Target, bacterial small ribosomal subunit protein uS17: MPKRMLQGTVVSDKQDKTVIVRVERRFTHPLLKKTVRRTKNYHAHDESNEFSVGDIVWIEEHRPISRLKRWAVARGEKRAK

Starting antibody Fv, numbered sequentially along each chain: VH: QVQLVQSGAEVKKPGSSVKVSCKASGGTSSGGRISWVRQAPGQGLEWMGWILIAFGLKNYAQKFQGRVIITADESSNTAYMELNSLKSEDTAVYYCAKTGSAIYEDSSGRPTVFKEIWGQGTMVTVSS VL: DIVLTQTPLSLPVSLGDQASISCRSSQSSANKYADKYLHWYLQKPGQSPKLLIYKVSNLASGVPDRFSGSGSGTDFTLKISRVEAEDLGVYFCSQKTRNSSITFGAGTKLELK

The site spanned target strands and adjoining loops. Initially, the heavy chain covered target Thr9, Val11, Arg22 and Val53 and ran alongside Asp55 to Trp58, while the light chain met target Asp13, Lys14 and Ser48 to Val53. All structures and binding changes were computed, and none was measured in the laboratory. Each variant was compared with the template, the best design up to that point.

With heavy-chain Lys58Thr and Ile103Leu and light-chain Tyr37His, predicted association with the target improved. Tyr37 had hydrogen-bonded to the backbone of target Glu50 to Ser52; the smaller histidine bonded to the Asn49 backbone and rested against Glu50. Leu103 kept target Ile56 but released Val57 and Trp58, and position 58 stayed off the interface. Heavy-chain Ser101 gained a hydrogen bond to target Asp55, but the contacts did not clearly explain the gain. This variant became the template.

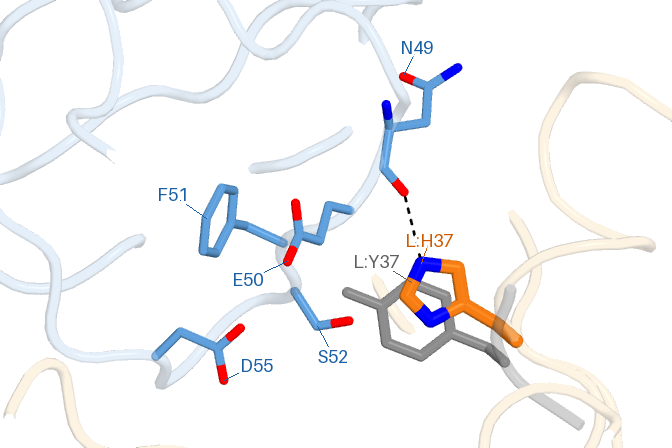
Light-chain Tyr37His beside target Asn49 to Ser52, with the old side chain gray, the new one orange and target residues blue. These views use one predicted model apiece and draw its polar contacts as dashes; some don't hold up in repeat predictions, and the text doesn't count them.

Heavy-chain Leu52Gly with light-chain Thr97Pro and Ser100Gly compromised predicted affinity. Leu52 had covered target Val11 and Val53, and Ser100 had hydrogen-bonded to target Asp13 and the Val53 backbone. Neither glycine engaged the target, Pro97 lost a marginal touch on Asp13, and the binder moved. Stripping both a hydrophobic and a polar anchor was the likely cost.

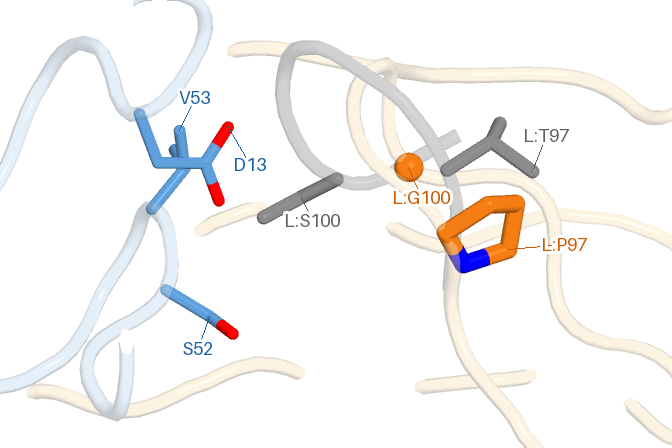
Light-chain Ser100Gly and Thr97Pro near target Asp13, Ser52 and Val53.

On combining heavy-chain Leu103Phe with light-chain Lys96Gln and Asn99Asp, modelled binding suffered. Phe103 traded target Ile56 for Phe51. Neutral Gln96 kept a hydrogen bond to target Ser52 but lost the Asp13 salt bridge, and Asp99 lost its backbone bonds to Asp13. Removing a positive charge and adding a negative one probably suited this acidic spot poorly.

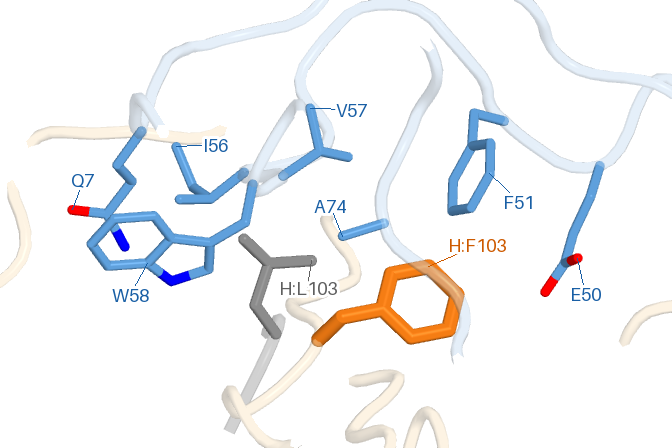
Heavy-chain Leu103Phe amid target Phe51 and Ile56 to Trp58.

Heavy-chain Leu103Gly, Glu105Ile and Gly109Ser were evaluated together, and the prediction was neutral. Position 103 let go of target Ile56, position 105 left Gly76 and Lys78, and position 109 still only grazed Gly76. Light-chain Tyr33 picked up target Gln15 and Asp16. Either this compensated or the lost contacts had contributed little. The template was retained.

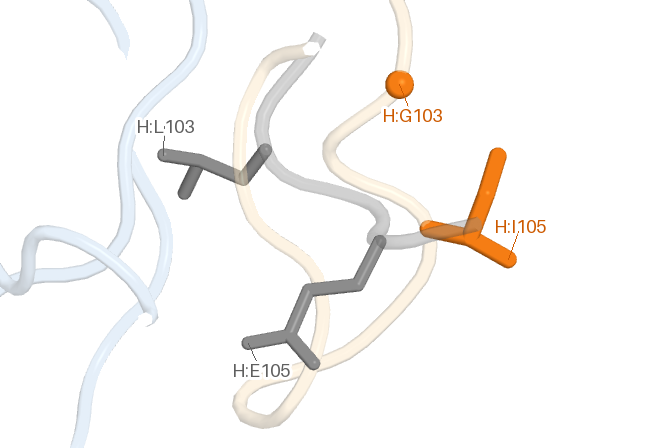
Heavy-chain Leu103Gly and Glu105Ile, with the old binder overlaid on the new pose and no target residue near enough to draw.

As far as predicted binding went, heavy-chain Phe55Ile and Gly109Tyr with light-chain Ser100Tyr were strongly detrimental. Ile55 kept target Thr9 but lost Val11 and Arg22. Tyr100 lay against target Lys14 and Val53 without any of serine's hydrogen bonds, suggesting that the ring was too bulky for that niche. Tyr109 reached target Met5 and Trp58, but the binder shifted, and heavy-chain Leu52 and Leu57 both came off target Val11.

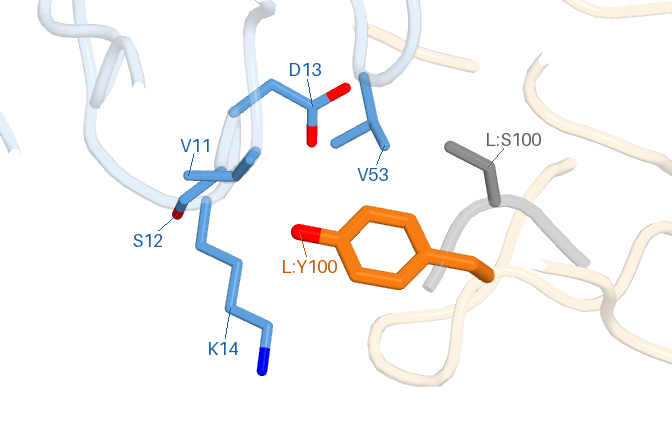
Light-chain Ser100Tyr near target Asp13, Lys14 and Val53, with the old binder overlaid on the new pose.

With heavy-chain Ser101Leu, Arg110Phe and Pro111Tyr, association was predicted to improve. Ser101 had hydrogen-bonded to target Asp55; leucine lay against Phe51 and Asp55 while its backbone bonded to Asp55 and Ile56. Positions 110 and 111 had been unengaged. Now Phe110 met target Trp58 and Lys81 and paired with the Arg79 backbone, and Tyr111 leaned on Lys78. In the adjusted pose, heavy-chain Glu105 and Asp106 formed salt bridges with target Lys81 and Lys78, respectively. Added nonpolar burial and a grip on the basic tail plausibly acted together. These edits joined the template.

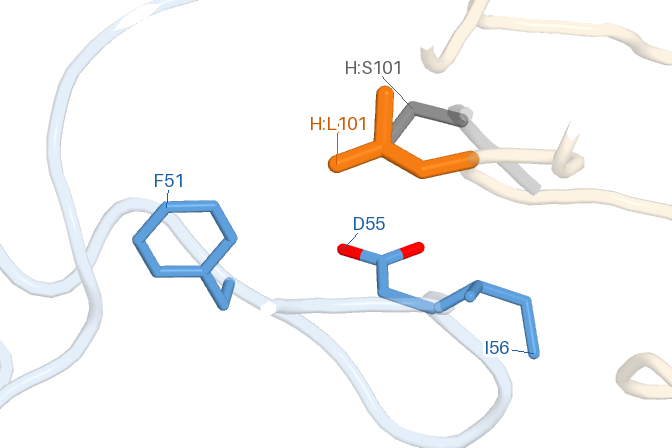
Heavy-chain Ser101Leu beside target Phe51, Asp55 and Ile56.

Heavy-chain Arg33Val, Ala54Arg and Thr112Ser lowered predicted affinity. Val33 still touched target Val53 but could not donate arginine's hydrogen bond to its backbone. Ser112, lacking threonine's methyl group, left target Ile56. Arg54 formed a salt bridge with target Glu24 where alanine had merely brushed Arg37, apparently too little to offset the losses.

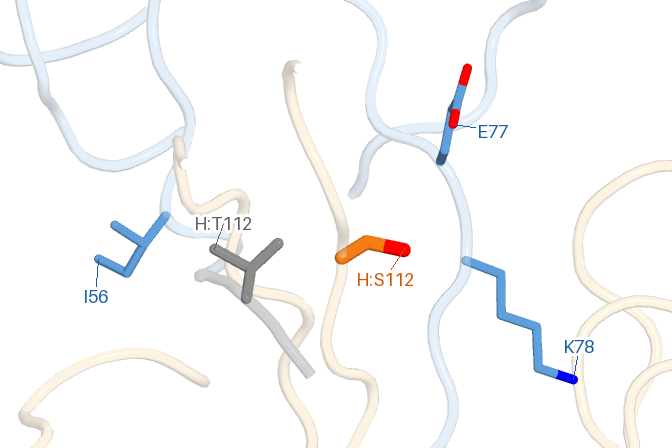
Heavy-chain Thr112Ser near target Ile56, Glu77 and Lys78.

For heavy-chain Leu57Glu, Leu103Ser and Phe110Ala, computed binding declined. Glu57 exchanged contact with target Val11 for a salt bridge to Arg22, and Ser103 hydrogen-bonded to target Gln7 while staying against Ile56. Ala110 preserved the backbone pairing with target Arg79 but no longer reached Trp58 or Lys81. The new polar bonds seemed a poor substitute for nonpolar coverage.

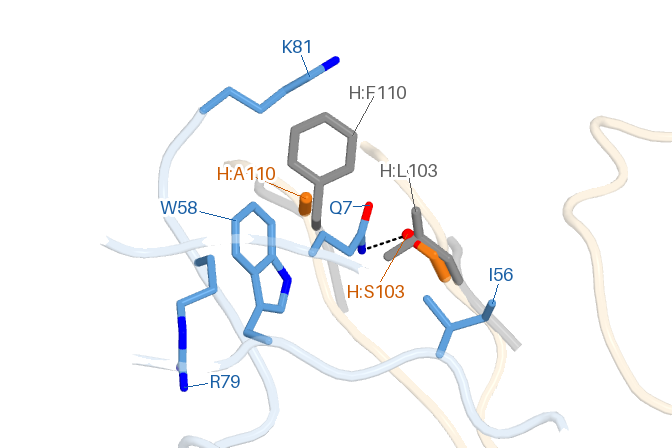
Heavy-chain Phe110Ala and Leu103Ser with target Gln7, Ile56, Trp58, Arg79 and Lys81.

Heavy-chain Glu105Ser, Ser107Asn and Phe110Tyr were assessed next, and the computed verdict was neutral. Tyr110 reproduced phenylalanine's contacts with target Trp58, Arg79 and Lys81, suggesting that either ring served. Ser105 gave up the salt bridge to target Lys81, and Asn107 lost a faint contact with the same lysine, so that charge pair appeared dispensable. The template stayed unchanged.

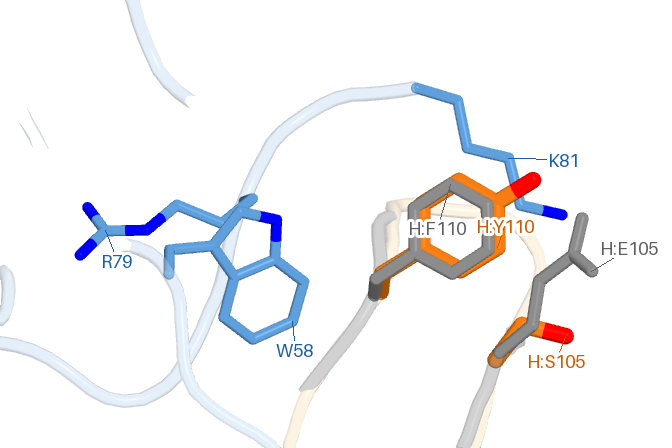
Heavy-chain Phe110Tyr and Glu105Ser with target Trp58, Arg79 and Lys81.

In terms of expected binding, light-chain Lys36Ser, His37Leu and Ser100Asn were severely detrimental. Ser36 swapped contact with target Ser48 for a bond to the Asn49 backbone. Leucine's nonpolar side chain could not replace histidine's bonds to the target Asn49 and Glu50 backbone, and Asn100 disengaged from Asp13 and Val53. Light-chain Lys96 and Asn99 also lost hydrogen bonds, consistent with an interdependent polar network coming apart.

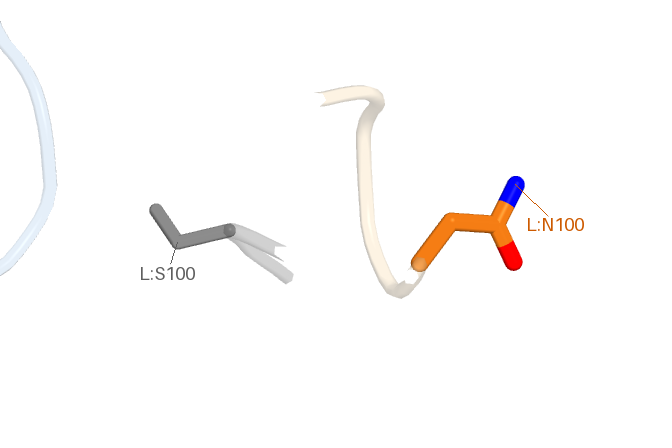
Light-chain Ser100Asn, with the old binder overlaid on the new pose and no target residue within drawing range.

With heavy-chain Phe55Tyr and Leu103Ile and light-chain Lys36Arg, modelled association deteriorated. Tyr55 kept the ring's contacts and added a hydrogen bond to target Glu24, while Arg36 added one to the Ser48 backbone. Ile103 left target Gln7 for Phe51, Val57 and Trp58 and paired with the Ile56 backbone. These local gains did not explain the result; the loss of the heavy-chain salt bridges to target Lys78 and Lys81 may have contributed.

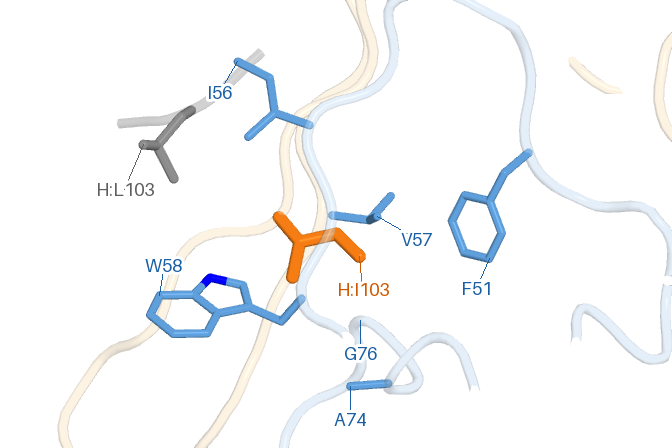
Heavy-chain Leu103Ile near target Phe51 and Ile56 to Trp58, with the old binder overlaid on the new pose.

Heavy-chain Arg33Leu, Leu52Glu and Phe55Val sharply compromised predicted affinity. Leu33 stayed against target Val53 but lost the bond to its backbone. Glu52 withdrew from target Val11 and only skimmed Thr9 and Val53, and the short Val55 retained just Arg22. Uncovering this hydrophobic patch and placing a charge beside it probably unsettled the wider interface, since light-chain contacts with target Asp13, Lys14 and Phe51 also dropped away.

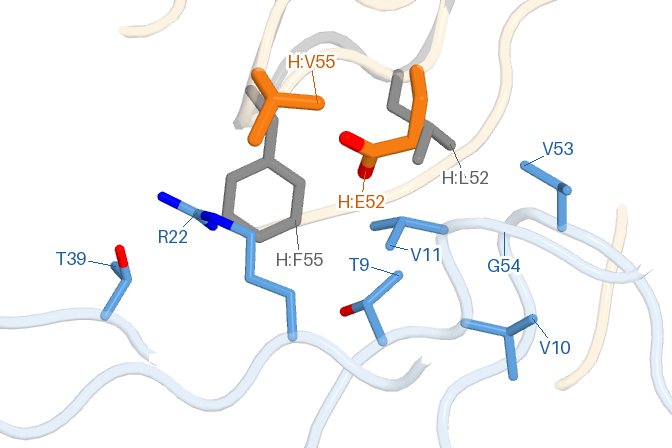
Heavy-chain Leu52Glu and Phe55Val facing target Thr9, Val11, Arg22 and Val53.

Under heavy-chain Leu52Asn, Phe55Glu and Phe110Gln, predicted binding suffered. Asn52 hydrogen-bonded to target Thr9 and the Gly54 backbone, and Glu55 formed a salt bridge with Arg22, but neither covered Val11 any longer. Gln110 lost target Trp58, Arg79 and Lys81, and the binder was displaced. Even with partners available, polar side chains seemed unable to stand in for hydrophobic ones.

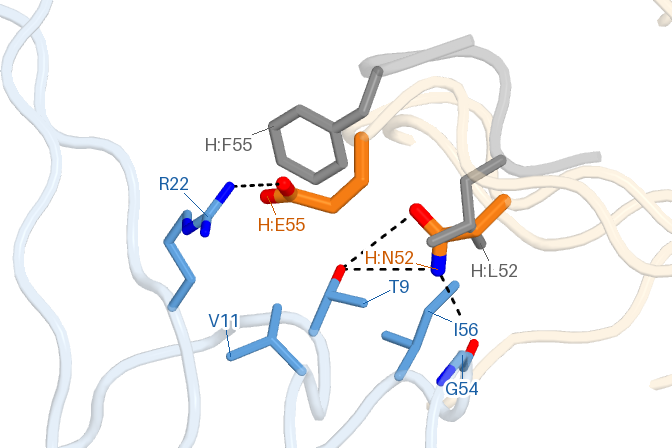
Heavy-chain Phe55Glu and Leu52Asn near target Thr9, Val11, Arg22 and Gly54, with the old binder overlaid on the new pose.

Heavy-chain Asp106Ser and Gly109Asn were evaluated with light-chain Ser100Lys, and the prediction was unfavorable. Ser106 replaced the salt bridge to target Lys78 with a backbone hydrogen bond, and Asn109 bonded to the Glu77 backbone where glycine had made only glancing contacts. Lys100 abandoned target Asp13 and Val53 and sat beside Lys14, where like charges presumably repelled. The binder also settled differently.

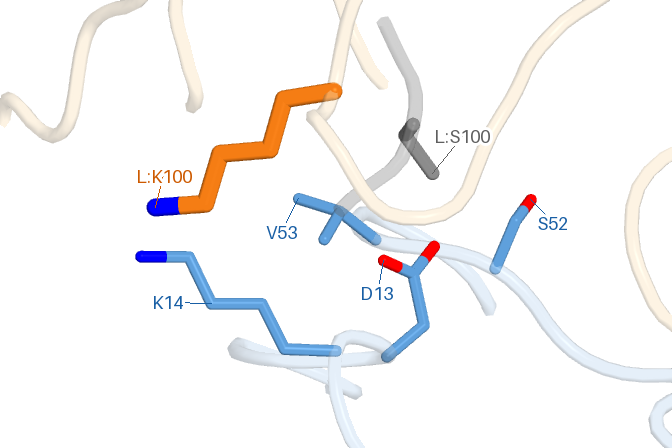
Light-chain Ser100Lys with target Asp13, Lys14, Ser52 and Val53.

For computed binding, heavy-chain Arg33Ala and Ser108Gly with light-chain Tyr33His were detrimental. Ala33 lost the hydrogen bond to the target Val53 backbone and scarcely reached that residue, while Gly108 had no hydroxyl to bond with Lys78. His33 moved from target Asn49 to Gln15 and the Asp13 backbone, which apparently did not make up for the two truncations.

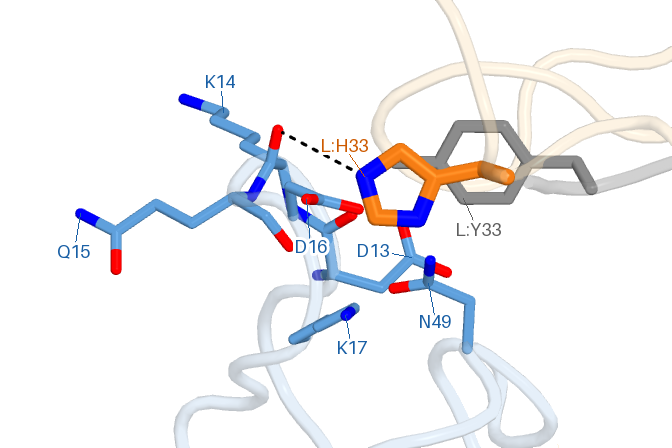
Light-chain Tyr33His near target Asp13, Gln15 and Asn49.

With heavy-chain Leu103Gly and light-chain His37Lys and Ser100Gly, predicted association weakened. Lys37 left target Glu50 but hydrogen-bonded to Asn49, Phe51 and Ser52. Gly103 lost target Ile56, keeping only a backbone bond to Gln7, and Gly100 again let go of Asp13 and Val53. Heavy-chain Asp106 and Ser108 also released target Lys78. Since Leu103Gly had been tolerated in an earlier template, losing Ser100 was a likelier cause, though it was not isolated.

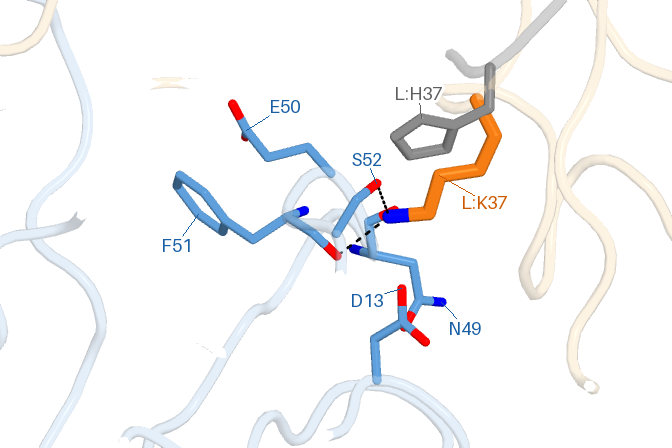
Light-chain His37Lys with target Asp13 and Asn49 to Ser52.

The best design overall carried heavy-chain Lys58Thr, Ser101Leu, Ile103Leu, Arg110Phe and Pro111Tyr and light-chain Tyr37His. It was predicted to bind far better than the starting Fv, with moderate confidence in the modelled interface.

Final sequence: VH: QVQLVQSGAEVKKPGSSVKVSCKASGGTSSGGRISWVRQAPGQGLEWMGWILIAFGLTNYAQKFQGRVIITADESSNTAYMELNSLKSEDTAVYYCAKTGLALYEDSSGFYTVFKEIWGQGTMVTVSS VL: DIVLTQTPLSLPVSLGDQASISCRSSQSSANKYADKHLHWYLQKPGQSPKLLIYKVSNLASGVPDRFSGSGSGTDFTLKISRVEAEDLGVYFCSQKTRNSSITFGAGTKLELK

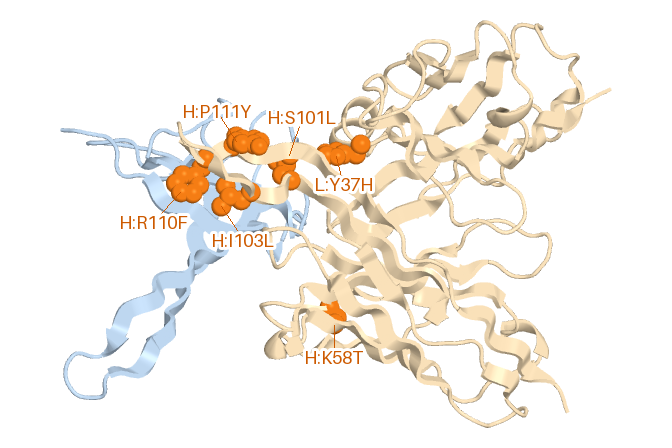
The final complex, with the target pale blue, the binder pale orange and side chains that differ from the start as orange spheres.

Because edits came in groups, preferences at single positions remained inferences. In the heavy chain, the predictions favored hydrophobic cover of target Val11 and Val53 by Leu52, Phe55 and Leu57, with Arg33 bonding to the Val53 backbone. They also favored Leu101 against target Phe51 and Asp55, an aromatic ring at position 110 against Trp58, and Tyr111, Asp106 and Ser108 around Lys78. Heavy-chain Glu105 appeared replaceable, and position 103 gave no simple rule.

In the light chain, the predictions favored precise polar contacts: a small hydroxyl at position 100 between target Asp13 and Val53, positively charged Lys96 opposite Asp13, and His37 bonding to the Asn49 and Glu50 backbone. Every variant that replaced light-chain Ser100 or heavy-chain Arg33, Leu52 or Phe55 fared worse in the models. The predictions argued against trading nonpolar cover for peripheral salt bridges, adding negative charge near target Asp13, and crowding target Lys14 with a bulky or positive side chain at light-chain position 100.